Client: The target is putative RNase MJ0127 from Methanocaldococcus jannaschii.

Target sequence: MPKKDVRAFLYDILENMKDIIDFTNDMTFDEFLKDKKTQKAVIRSLEVIGEAVKNLPEDFINKYPQVPWKGMARLRDKLIHHYFGINYEIIWDIVINKVPNDIKEIEEIIKDIEGEDENSI

Starting antibody Fv: VH: QVQLQESGPGLVKPSQTLSLTCSFSGFSASSFGFSIGWIRQPSGKGLEWLAHILILESKNYNPSLKSRLTISKDTSKNQVSLKITSVTAADTAVYFCAHMEIITGAFDYWGQGTLVTVSS VL: DIQMTQSTSSLSASVGDRVTITCRASQSIYGDLNWYQQKPGKAVKLLIYYADSLQSGVPSRFSGSGSGTDYTLTISSLQQEDFATYFCQQASFFTSTFGQGTKLEIK

In silico complex, binder last:
Amino acid sequence: MPKKDVRAFLYDILENMKDIIDFTNDMTFDEFLKDKKTQKAVIRSLEVIGEAVKNLPEDFINKYPQVPWKGMARLRDKLIHHYFGINYEIIWDIVINKVPNDIKEIEEIIKDIEGEDENSI
Amino acid sequence: QVQLQESGPGLVKPSQTLSLTCSFSGFSASSFGFSIGWIRQPSGKGLEWLAHILILESKNYNPSLKSRLTISKDTSKNQVSLKITSVTAADTAVYFCAHMEIITGAFDYWGQGTLVTVSS
Amino acid sequence: DIQMTQSTSSLSASVGDRVTITCRASQSIYGDLNWYQQKPGKAVKLLIYYADSLQSGVPSRFSGSGSGTDYTLTISSLQQEDFATYFCQQASFFTSTFGQGTKLEIK
């Protein structure tokens, strides 16, 4: 796959991860549990992230094993097919513990790819 | 290094309450990503999930046993406890505690198990 | 409730054999399936998560596959230490169900 197509998916992933941080900024877990609008926005962002990951080539995914790509795609599937509902404590743990680190990892990958194309402005 | 150890009474009389404790190290009951589950295995039989507990005390139970189960944690001691009320011979089993990865629901680190026998 | 069925309770094989162990869910589970190995006197060991992801420290002769309702664990070349009981497990966000187990015995 061309680097340009992969980059578009990575920026989509990164934008949605940053949206999750913005949506939950200064929020407590108790506030999150009572805020149905924020819950739905976070869930939708996680679904978009997982869908974008599904479009990444296997070779690319294998090149950057430090990112839990398969976990992101599986989470989207679990959210869409939530046959006993969604556990919002698990969603909150993802928001607080996993998304911030994943943002850093995605930013490093984009930087690595853009360094290979540094003649672009 | 993640380590888990179960402790229990060994022998419990029918109709009593079985109390089990999981002591763990290598992660904290107050850290995000915390989850501990309980699984049991009667002699010569399969594994049966009983319950799990998350960091903010979301608790989930096996529906067939829910009315008899109580899971709790003591964050200061890094311990998780399970109680099973009104025990019968059917509750005789090896009881395991295990760390659960919260997204997959996979039990990635297990204790060695503790045998509990329900007998008069 | 989702039921997990391991139709074979016991399987005999020789060292060097390719072995497959099957697990069927009562409905589609979209890869939410994990595999475990149990030996007497040892801690239960996670082998495979998300149907086909190898847990760290697990030998590469183990692999998982499947989709929908049908999942398999494969041991490509059976070793002496692989004689054990194998369980599949499905997990929702709330509950978990194990298969009955398949005991792999020396032939």
């Amino acid at each position: 796959m061309p680097k340009k197509d992969v980059r578009a998916f990575l920026y989509d992933i990164l934008e949605n991860m940053k949206d999750i941080i913005d949506f939950t900024n200064d929020m407590t877990f108790d506030e999150f549990l009572k805020d149905k609008k924020t819950q739905k926005a976070v869930i939708r962002s996680l679904e978009v992230i997982g869908e974008a990951v599904k479009n990444l080539p296997e070779d690319f995914i294998n090149k950057y094993p430090q990112v839990p790509w398969k976990g992101m795609a599986r989470l989207r599937d679990k959210l869409i097919h939530h046959y006993f509902g969604i556990n919002y404590e698990i969603i909150w743990d993802i928001v607080i513990n996993k998304v911030p680190n994943d943002i850093k990892e995605i930013e490093e990958i984009i930087k690595d790819i853009e360094g290979e194309d540094e003649n672009s402005i | 290094q993640v380590q888990l150890q179960e402790s229990g009474p060994g022998l419990v009389k029918p109709s009593q309450t079985l109390s089990l404790t999981c002591s763990f190290s290598g992660f904290s009951a107050s850290s995000f990503g915390f989850s501990i589950g309980w699984i049991r295995q009667p002699s010569g039989k399969g594994l049966e999930w009983l319950a799990h507990i998350l960091i903010l005390e979301s608790k989930n139970y096996n529906p067939s046993l829910k009315s008899r189960l109580t899971i709790s944690k003591d964050t200061s001691k890094n311990q998780v406890s399970l109680k099973i009320t009104s025990v019968t011979a059917a509750d005789t089993a090896v009881y395991f505690c295990a760390h659960m990865e919260i997204i997959t629901g996979a039990f990635d680190y297990w204790g060695q198990g503790t045998l509990v026998t329900v007998s008069s | 409730d989702i039921q997990m069925t391991q139709s074979t309770s016991s399987l005999s094989a020789s060292v060097g054999d390719r072995v497959t162990i099957t697990c069927r869910a009562s409905q589609s589970i979209y890869g939410d399936l994990n595999w475990y190995q149990q030996k007497p006197g040892k801690a239960v060991k996670l082998l495979i998560y998300y149907a086909d992801s190898l847990q760290s420290g697990v030998p590469s002769r183990f692999s998982g596959s499947g989709s929908g309702t049908d999942y398999t664990l494969t041991i490509s070349s059976l070793q002496q230490e692989d004689f054990a009981t194998y369980f599949c497990q499905q997990a929702s966000f709330f509950t978990s169900t194990f298969g009955q187990g398949t005991k792999l015995e020396i032939k």

Consultant: All structures and binding effects discussed here are predicted, not measured.

Client: Numbering sequentially along the heavy (HC) and light (LC) chains, what does HC Leu54Val/Ile55Asn with LC Tyr50Asp do?

Consultant: The predicted effect is neutral, so the start remains the reference. LC Asp50 forms salt bridges with target Arg74 and Lys78, but HC 55 and HC Ile103 lose backbone hydrogen bonds. Gains and losses may cancel.

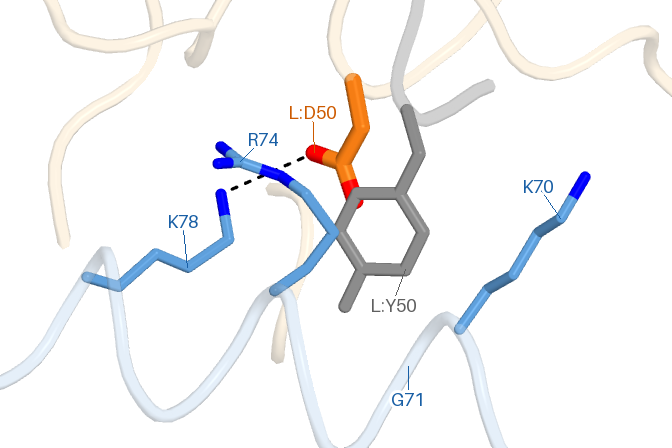
LC Tyr50Asp near target Arg74 and Lys78, with the old side chain gray, the new orange and target residues blue. These views use one predicted model apiece and draw its polar contacts as dashes; the description keeps to bonds found in a majority of the models.

Client: And HC Leu56Ile with LC Phe94Tyr?

Consultant: This is predicted to weaken binding. Both positions keep most of their packing, but HC Phe32 loses packing against target Ile96 and Asn97, and HC Gly33 its hydrogen bond to Asp93, suggesting an unfavorable shift.

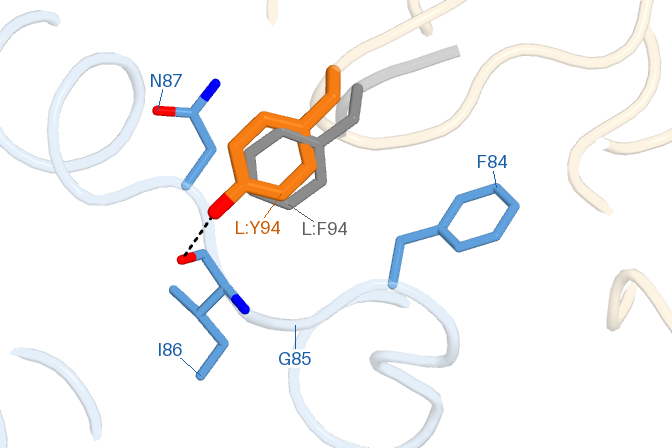
LC Phe94Tyr beside target Phe84 through Asn87.

Client: What about HC Phe32Lys/Ile55Tyr/Leu56Ile?

Consultant: It is predicted to be harmless, without displacing the reference. HC Lys32 only grazes target Asn97, while HC Tyr55 now rests against that residue, perhaps compensating.

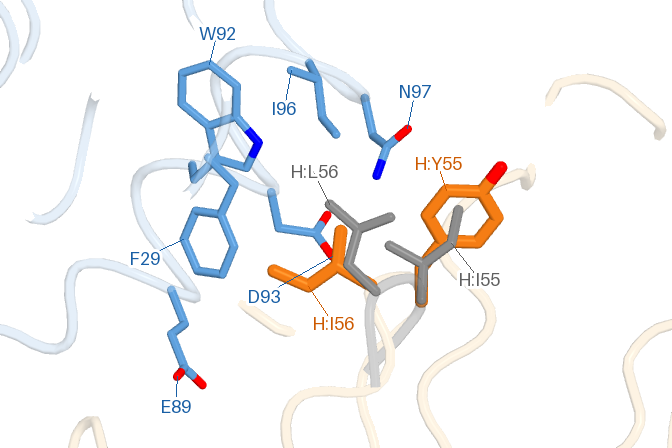
HC Ile55Tyr/Leu56Ile near target Phe29, Glu89 and Asn97, with the old binder overlaid on the new pose.

Client: HC Ser30Thr/Phe32Ser with LC Phe94Thr?

Consultant: This variant is predicted to strengthen binding and becomes the reference. Two aromatic rings give way to small hydroxyl-bearing residues: HC Ser32 hydrogen-bonds to target Asp93, and LC Thr94 to the target Phe84 backbone. HC Thr30 makes no lasting contact. Smaller residues may suit these partly polar patches, though no mutation earns separate credit.

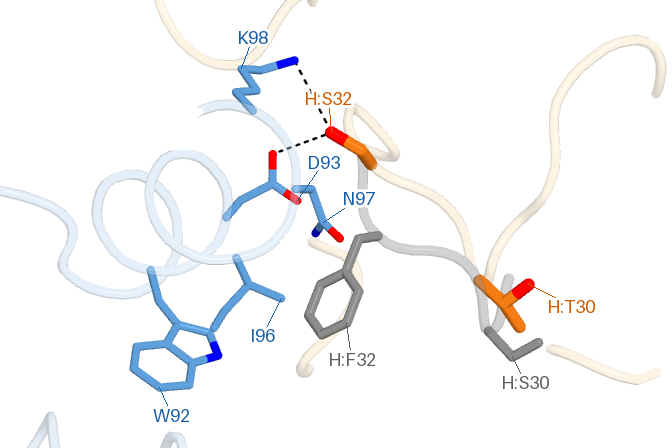
HC Ser30Thr/Phe32Ser near target Asp93 and Asn97.

Client: How does LC Ala91Asp/Ser92Asn compare?

Consultant: It is inferior by the score. LC Asp91 trades a backbone hydrogen bond for a salt bridge with target Lys78, but LC 92 and LC Ile2 stop packing against target Tyr83 and Phe84, which may cost more.

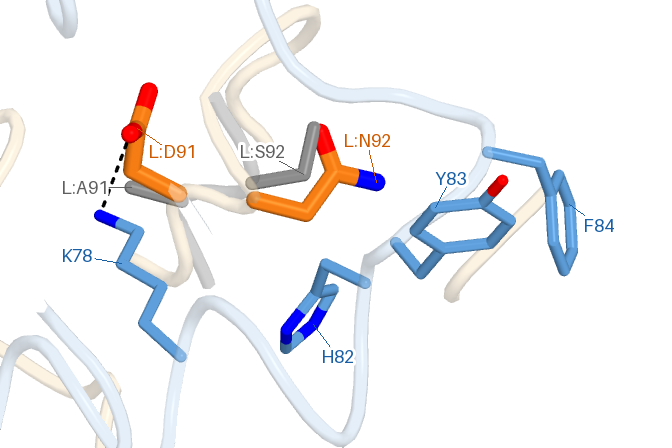
LC Ala91Asp/Ser92Asn near target Lys78, His82, Tyr83 and Phe84.

Client: HC Glu57Asp with LC Ser53Asp?

Consultant: The predicted effect is positive, and both carry forward. LC 53 exchanges its hydrogen bond to target Lys70 for a salt bridge and packing. Charge pairing is a plausible cause, though HC Ser58, beside the other mutation, also gains a hydrogen bond to target Glu89.

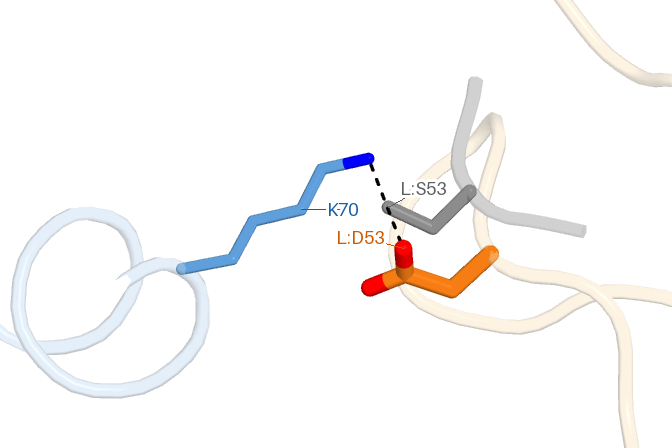
LC Ser53Asp beside target Lys70.

Client: What happens with HC Ser32Ala/Ile55Asn?

Consultant: The pair is predicted to be helpful and joins the reference. HC Ala32 still lies against target Asn97 but gives up the serine's hydrogen bonds, while HC 55 keeps its backbone bond to target Glu89. These contacts don't explain the gain.

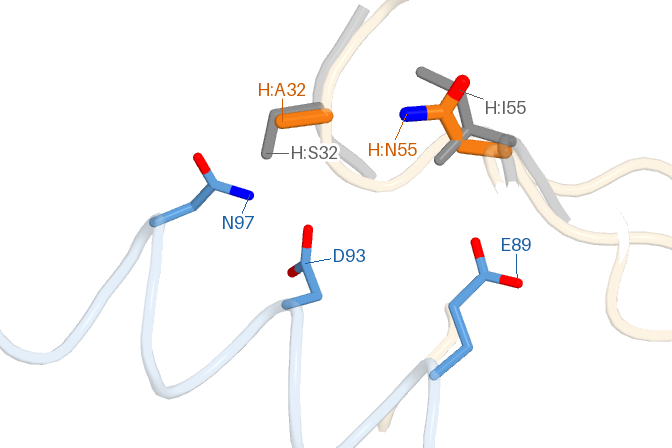
HC Ser32Ala/Ile55Asn near target Glu89, Asp93 and Asn97.

Client: HC Asp57Gly/Lys59Pro?

Consultant: The predicted effect is negative. Neither position has much target contact, but HC Ser58, between them, loses its hydrogen bond to target Asn87. Flexible glycine and rigid proline may distort CDR-H2.

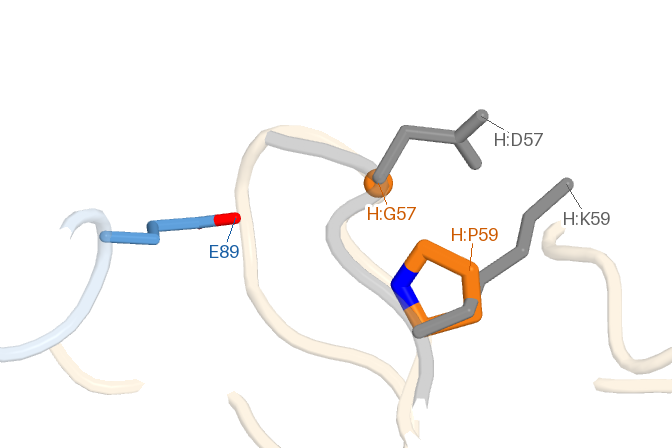
HC Asp57Gly/Lys59Pro near target Glu89.

Client: And HC Leu56His/Ser58His/Ile103Val?

Consultant: It is predicted to weaken binding greatly. No reliable pose emerges, so the new contacts are unknown. The mutations put at risk HC Leu56's packing against target Phe29, HC Ser58's hydrogen bonds and HC Ile103's contact with target Ile94.

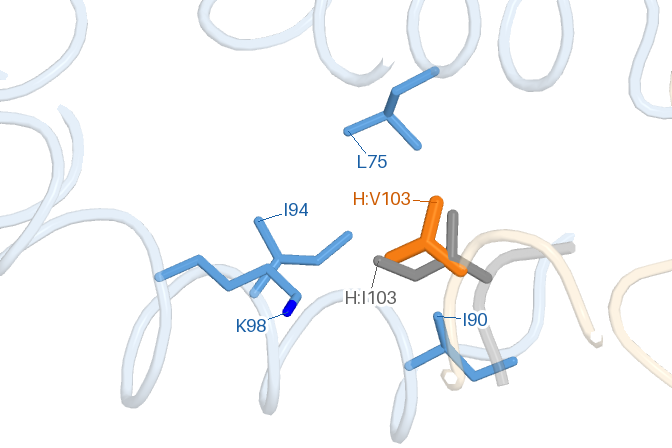
HC Ile103Val near target Ile90 and Ile94.

Client: HC Leu56Asn with LC Tyr30Ile?

Consultant: This is far inferior by the score, and its placement is too uncertain to interpret. In the reference, HC Leu56 meets target Phe29, and LC Tyr30 meets target His81 and Tyr83. The replacements may fit those rings poorly.

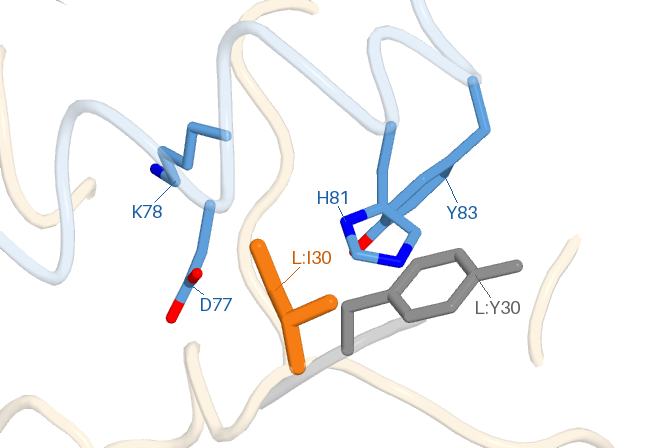
LC Tyr30Ile near target His81 and Tyr83.

Client: HC Leu56Ser with LC Gln27Trp?

Consultant: The predicted effect is strongly negative. HC Ser56 still touches target Phe29 and adds a hydrogen bond to Glu89, but offers less nonpolar surface, a possible cost. LC Trp27 finds no stable partner, and HC Ala32 and Gly33 lose contacts.

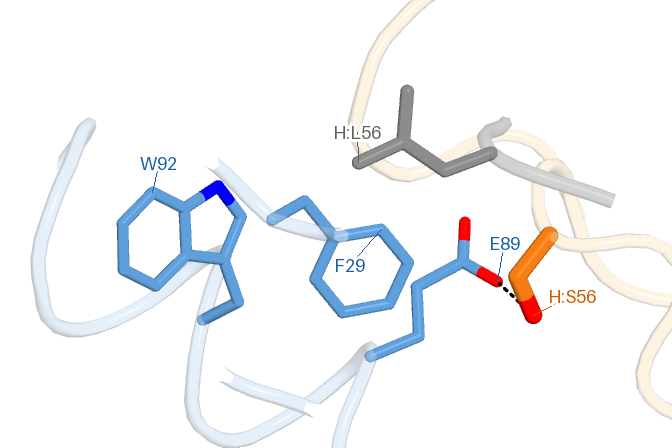
HC Leu56Ser near target Phe29, Glu89 and Trp92.

Client: What of HC Leu56Lys with LC Tyr50Ile?

Consultant: It is predicted to be harmful. HC Lys56 keeps the leucine's contacts and reaches target Trp92, but brings charge to a largely aromatic patch. LC 50 loses its backbone hydrogen bond to target Arg74. Either could matter.

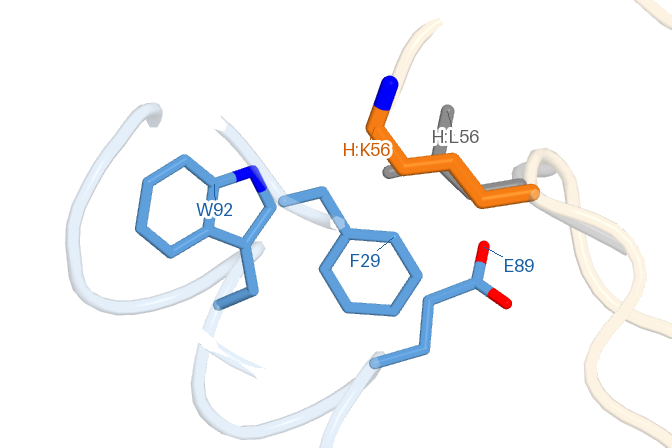
HC Leu56Lys near target Phe29, Glu89 and Trp92.

Client: HC Ser58Tyr with LC Ser92Asp?

Consultant: Binding is predicted to weaken sharply. LC Asp92 gains a hydrogen bond to the target Phe84 backbone, but HC Tyr58 loses the serine's side-chain bonds to target Asn87 and Glu89. Its hydroxyl probably extends too far to substitute.

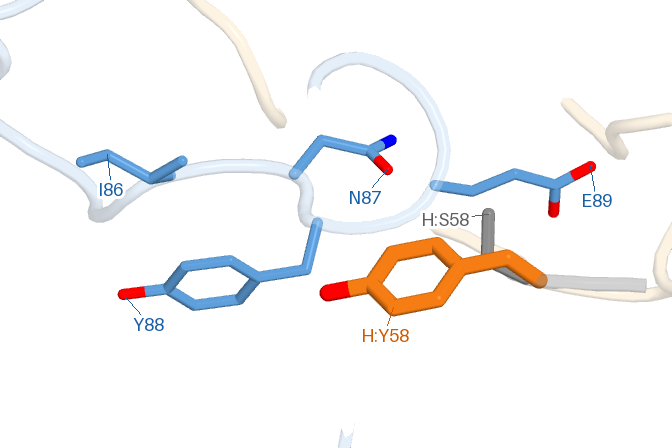
HC Ser58Tyr beside target Asn87 and Glu89.

Client: HC Leu56His/Ser58Lys with LC Asp53Arg?

Consultant: This is predicted to be very harmful, with no dependable pose to inspect. LC Arg53 would put positive charge where aspartate pairs with target Lys70, and the HC mutations may disrupt the contacts around target Glu89.

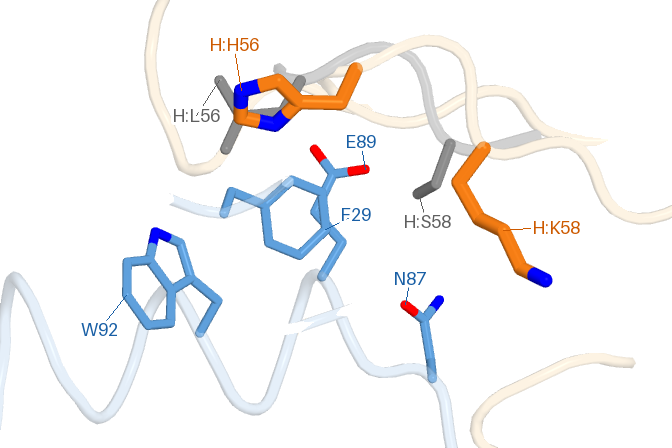
HC Leu56His/Ser58Lys near target Phe29, Asn87 and Glu89.

Client: How about HC Asn60Thr with LC Phe93Tyr?

Consultant: By the score, it is far inferior. HC 60 only brushes target Asn87 either way. LC Tyr93 leaves target Leu79, His82 and Ile86 for Leu75 and Asn87, suggesting that this mostly hydrophobic pocket accommodates a hydroxyl poorly.

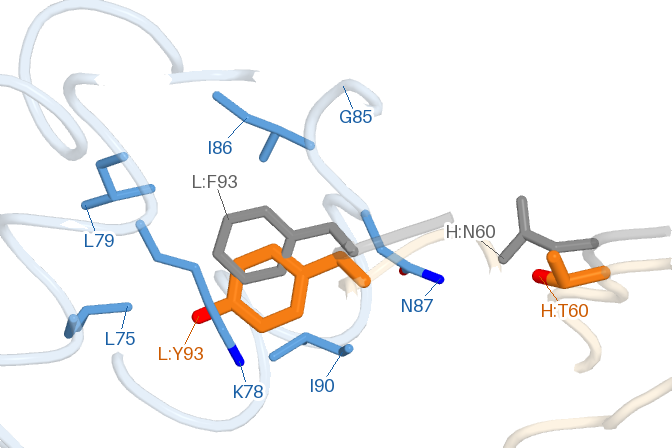
LC Phe93Tyr and HC Asn60Thr near target Leu79, Ile86 and Asn87.

Client: LC Asp52His/Phe93Asn?

Consultant: A large negative effect is predicted. LC His52 loses the salt bridges to target Lys70 and Arg74, and LC Asn93 scarcely reaches the pocket that phenylalanine fills. Both losses probably contribute.

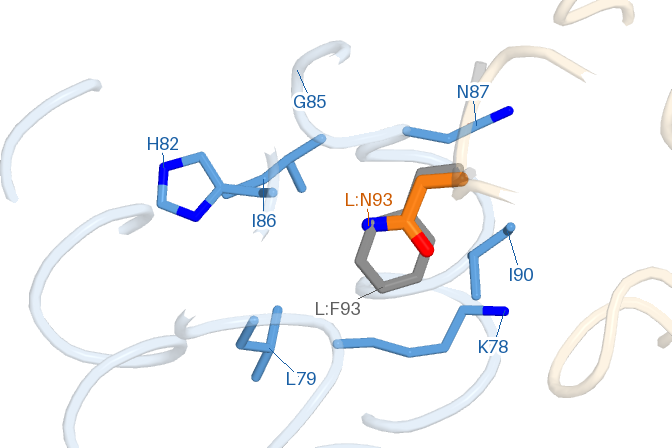
LC Phe93Asn near target Leu79, Ile86 and Ile90.

Client: And HC Asn55Arg/Asn60Asp?

Consultant: This variant is superior by the score and becomes the reference. HC Arg55 keeps the backbone bond to target Glu89 without forming a salt bridge. HC Asp60 turns a glancing contact with target Asn87 into a hydrogen bond, and LC Thr94 gains packing against target Ile86. The pair may tighten the fit around that loop.

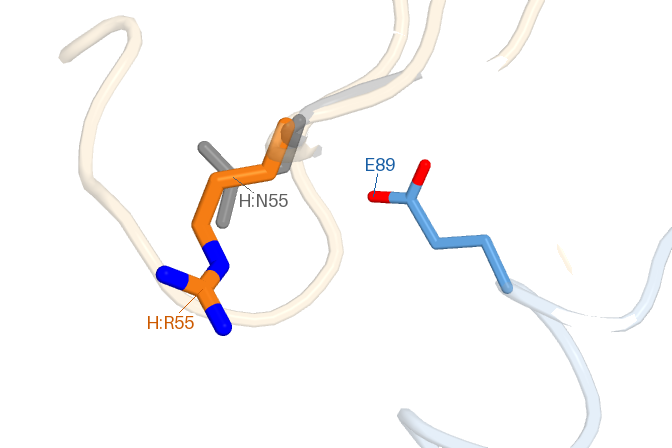
HC Asn55Arg beside target Glu89.

Client: Which design is best overall?

Consultant: That one, which is predicted to bind far more strongly than the start. It carries HC Ser30Thr/Phe32Ala/Ile55Arg/Glu57Asp/Asn60Asp and LC Ser53Asp/Phe94Thr.

Final sequence: VH: QVQLQESGPGLVKPSQTLSLTCSFSGFSATSAGFSIGWIRQPSGKGLEWLAHILRLDSKDYNPSLKSRLTISKDTSKNQVSLKITSVTAADTAVYFCAHMEIITGAFDYWGQGTLVTVSS VL: DIQMTQSTSSLSASVGDRVTITCRASQSIYGDLNWYQQKPGKAVKLLIYYADDLQSGVPSRFSGSGSGTDYTLTISSLQQEDFATYFCQQASFTTSTFGQGTKLEIK

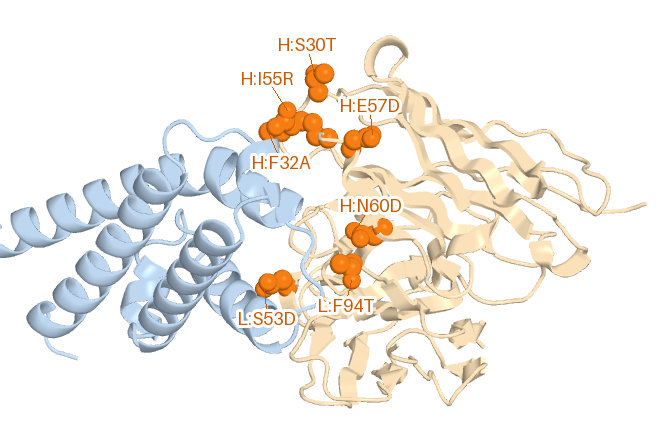
The final complex, with the target pale blue, the binder pale orange and side chains differing from the start as orange spheres.

Client: What does this target want from a binder?

Consultant: The predictions favor hydrophobic anchors: LC Phe93 among target Leu79, Ile86 and Ile90, HC Leu56 against target Phe29, and HC Ile102 and Ile103 against target Ile90 and Ile94. Around them, they favor aspartates at LC 52 and 53 facing the target's Lys70 and Arg74 patch, HC Ser58 and Asp60 for hydrogen bonds around target Asn87 and Glu89, and small residues at HC 32 and LC 94. HC 55 bonds through its backbone and accepts varied side chains.

They disfavor replacing HC Leu56, enlarging HC Ser58, adding polarity at LC 93, removing those LC acids, or flanking HC Ser58 with glycine and proline. Since every variant combines mutations, these single-position preferences remain inferences.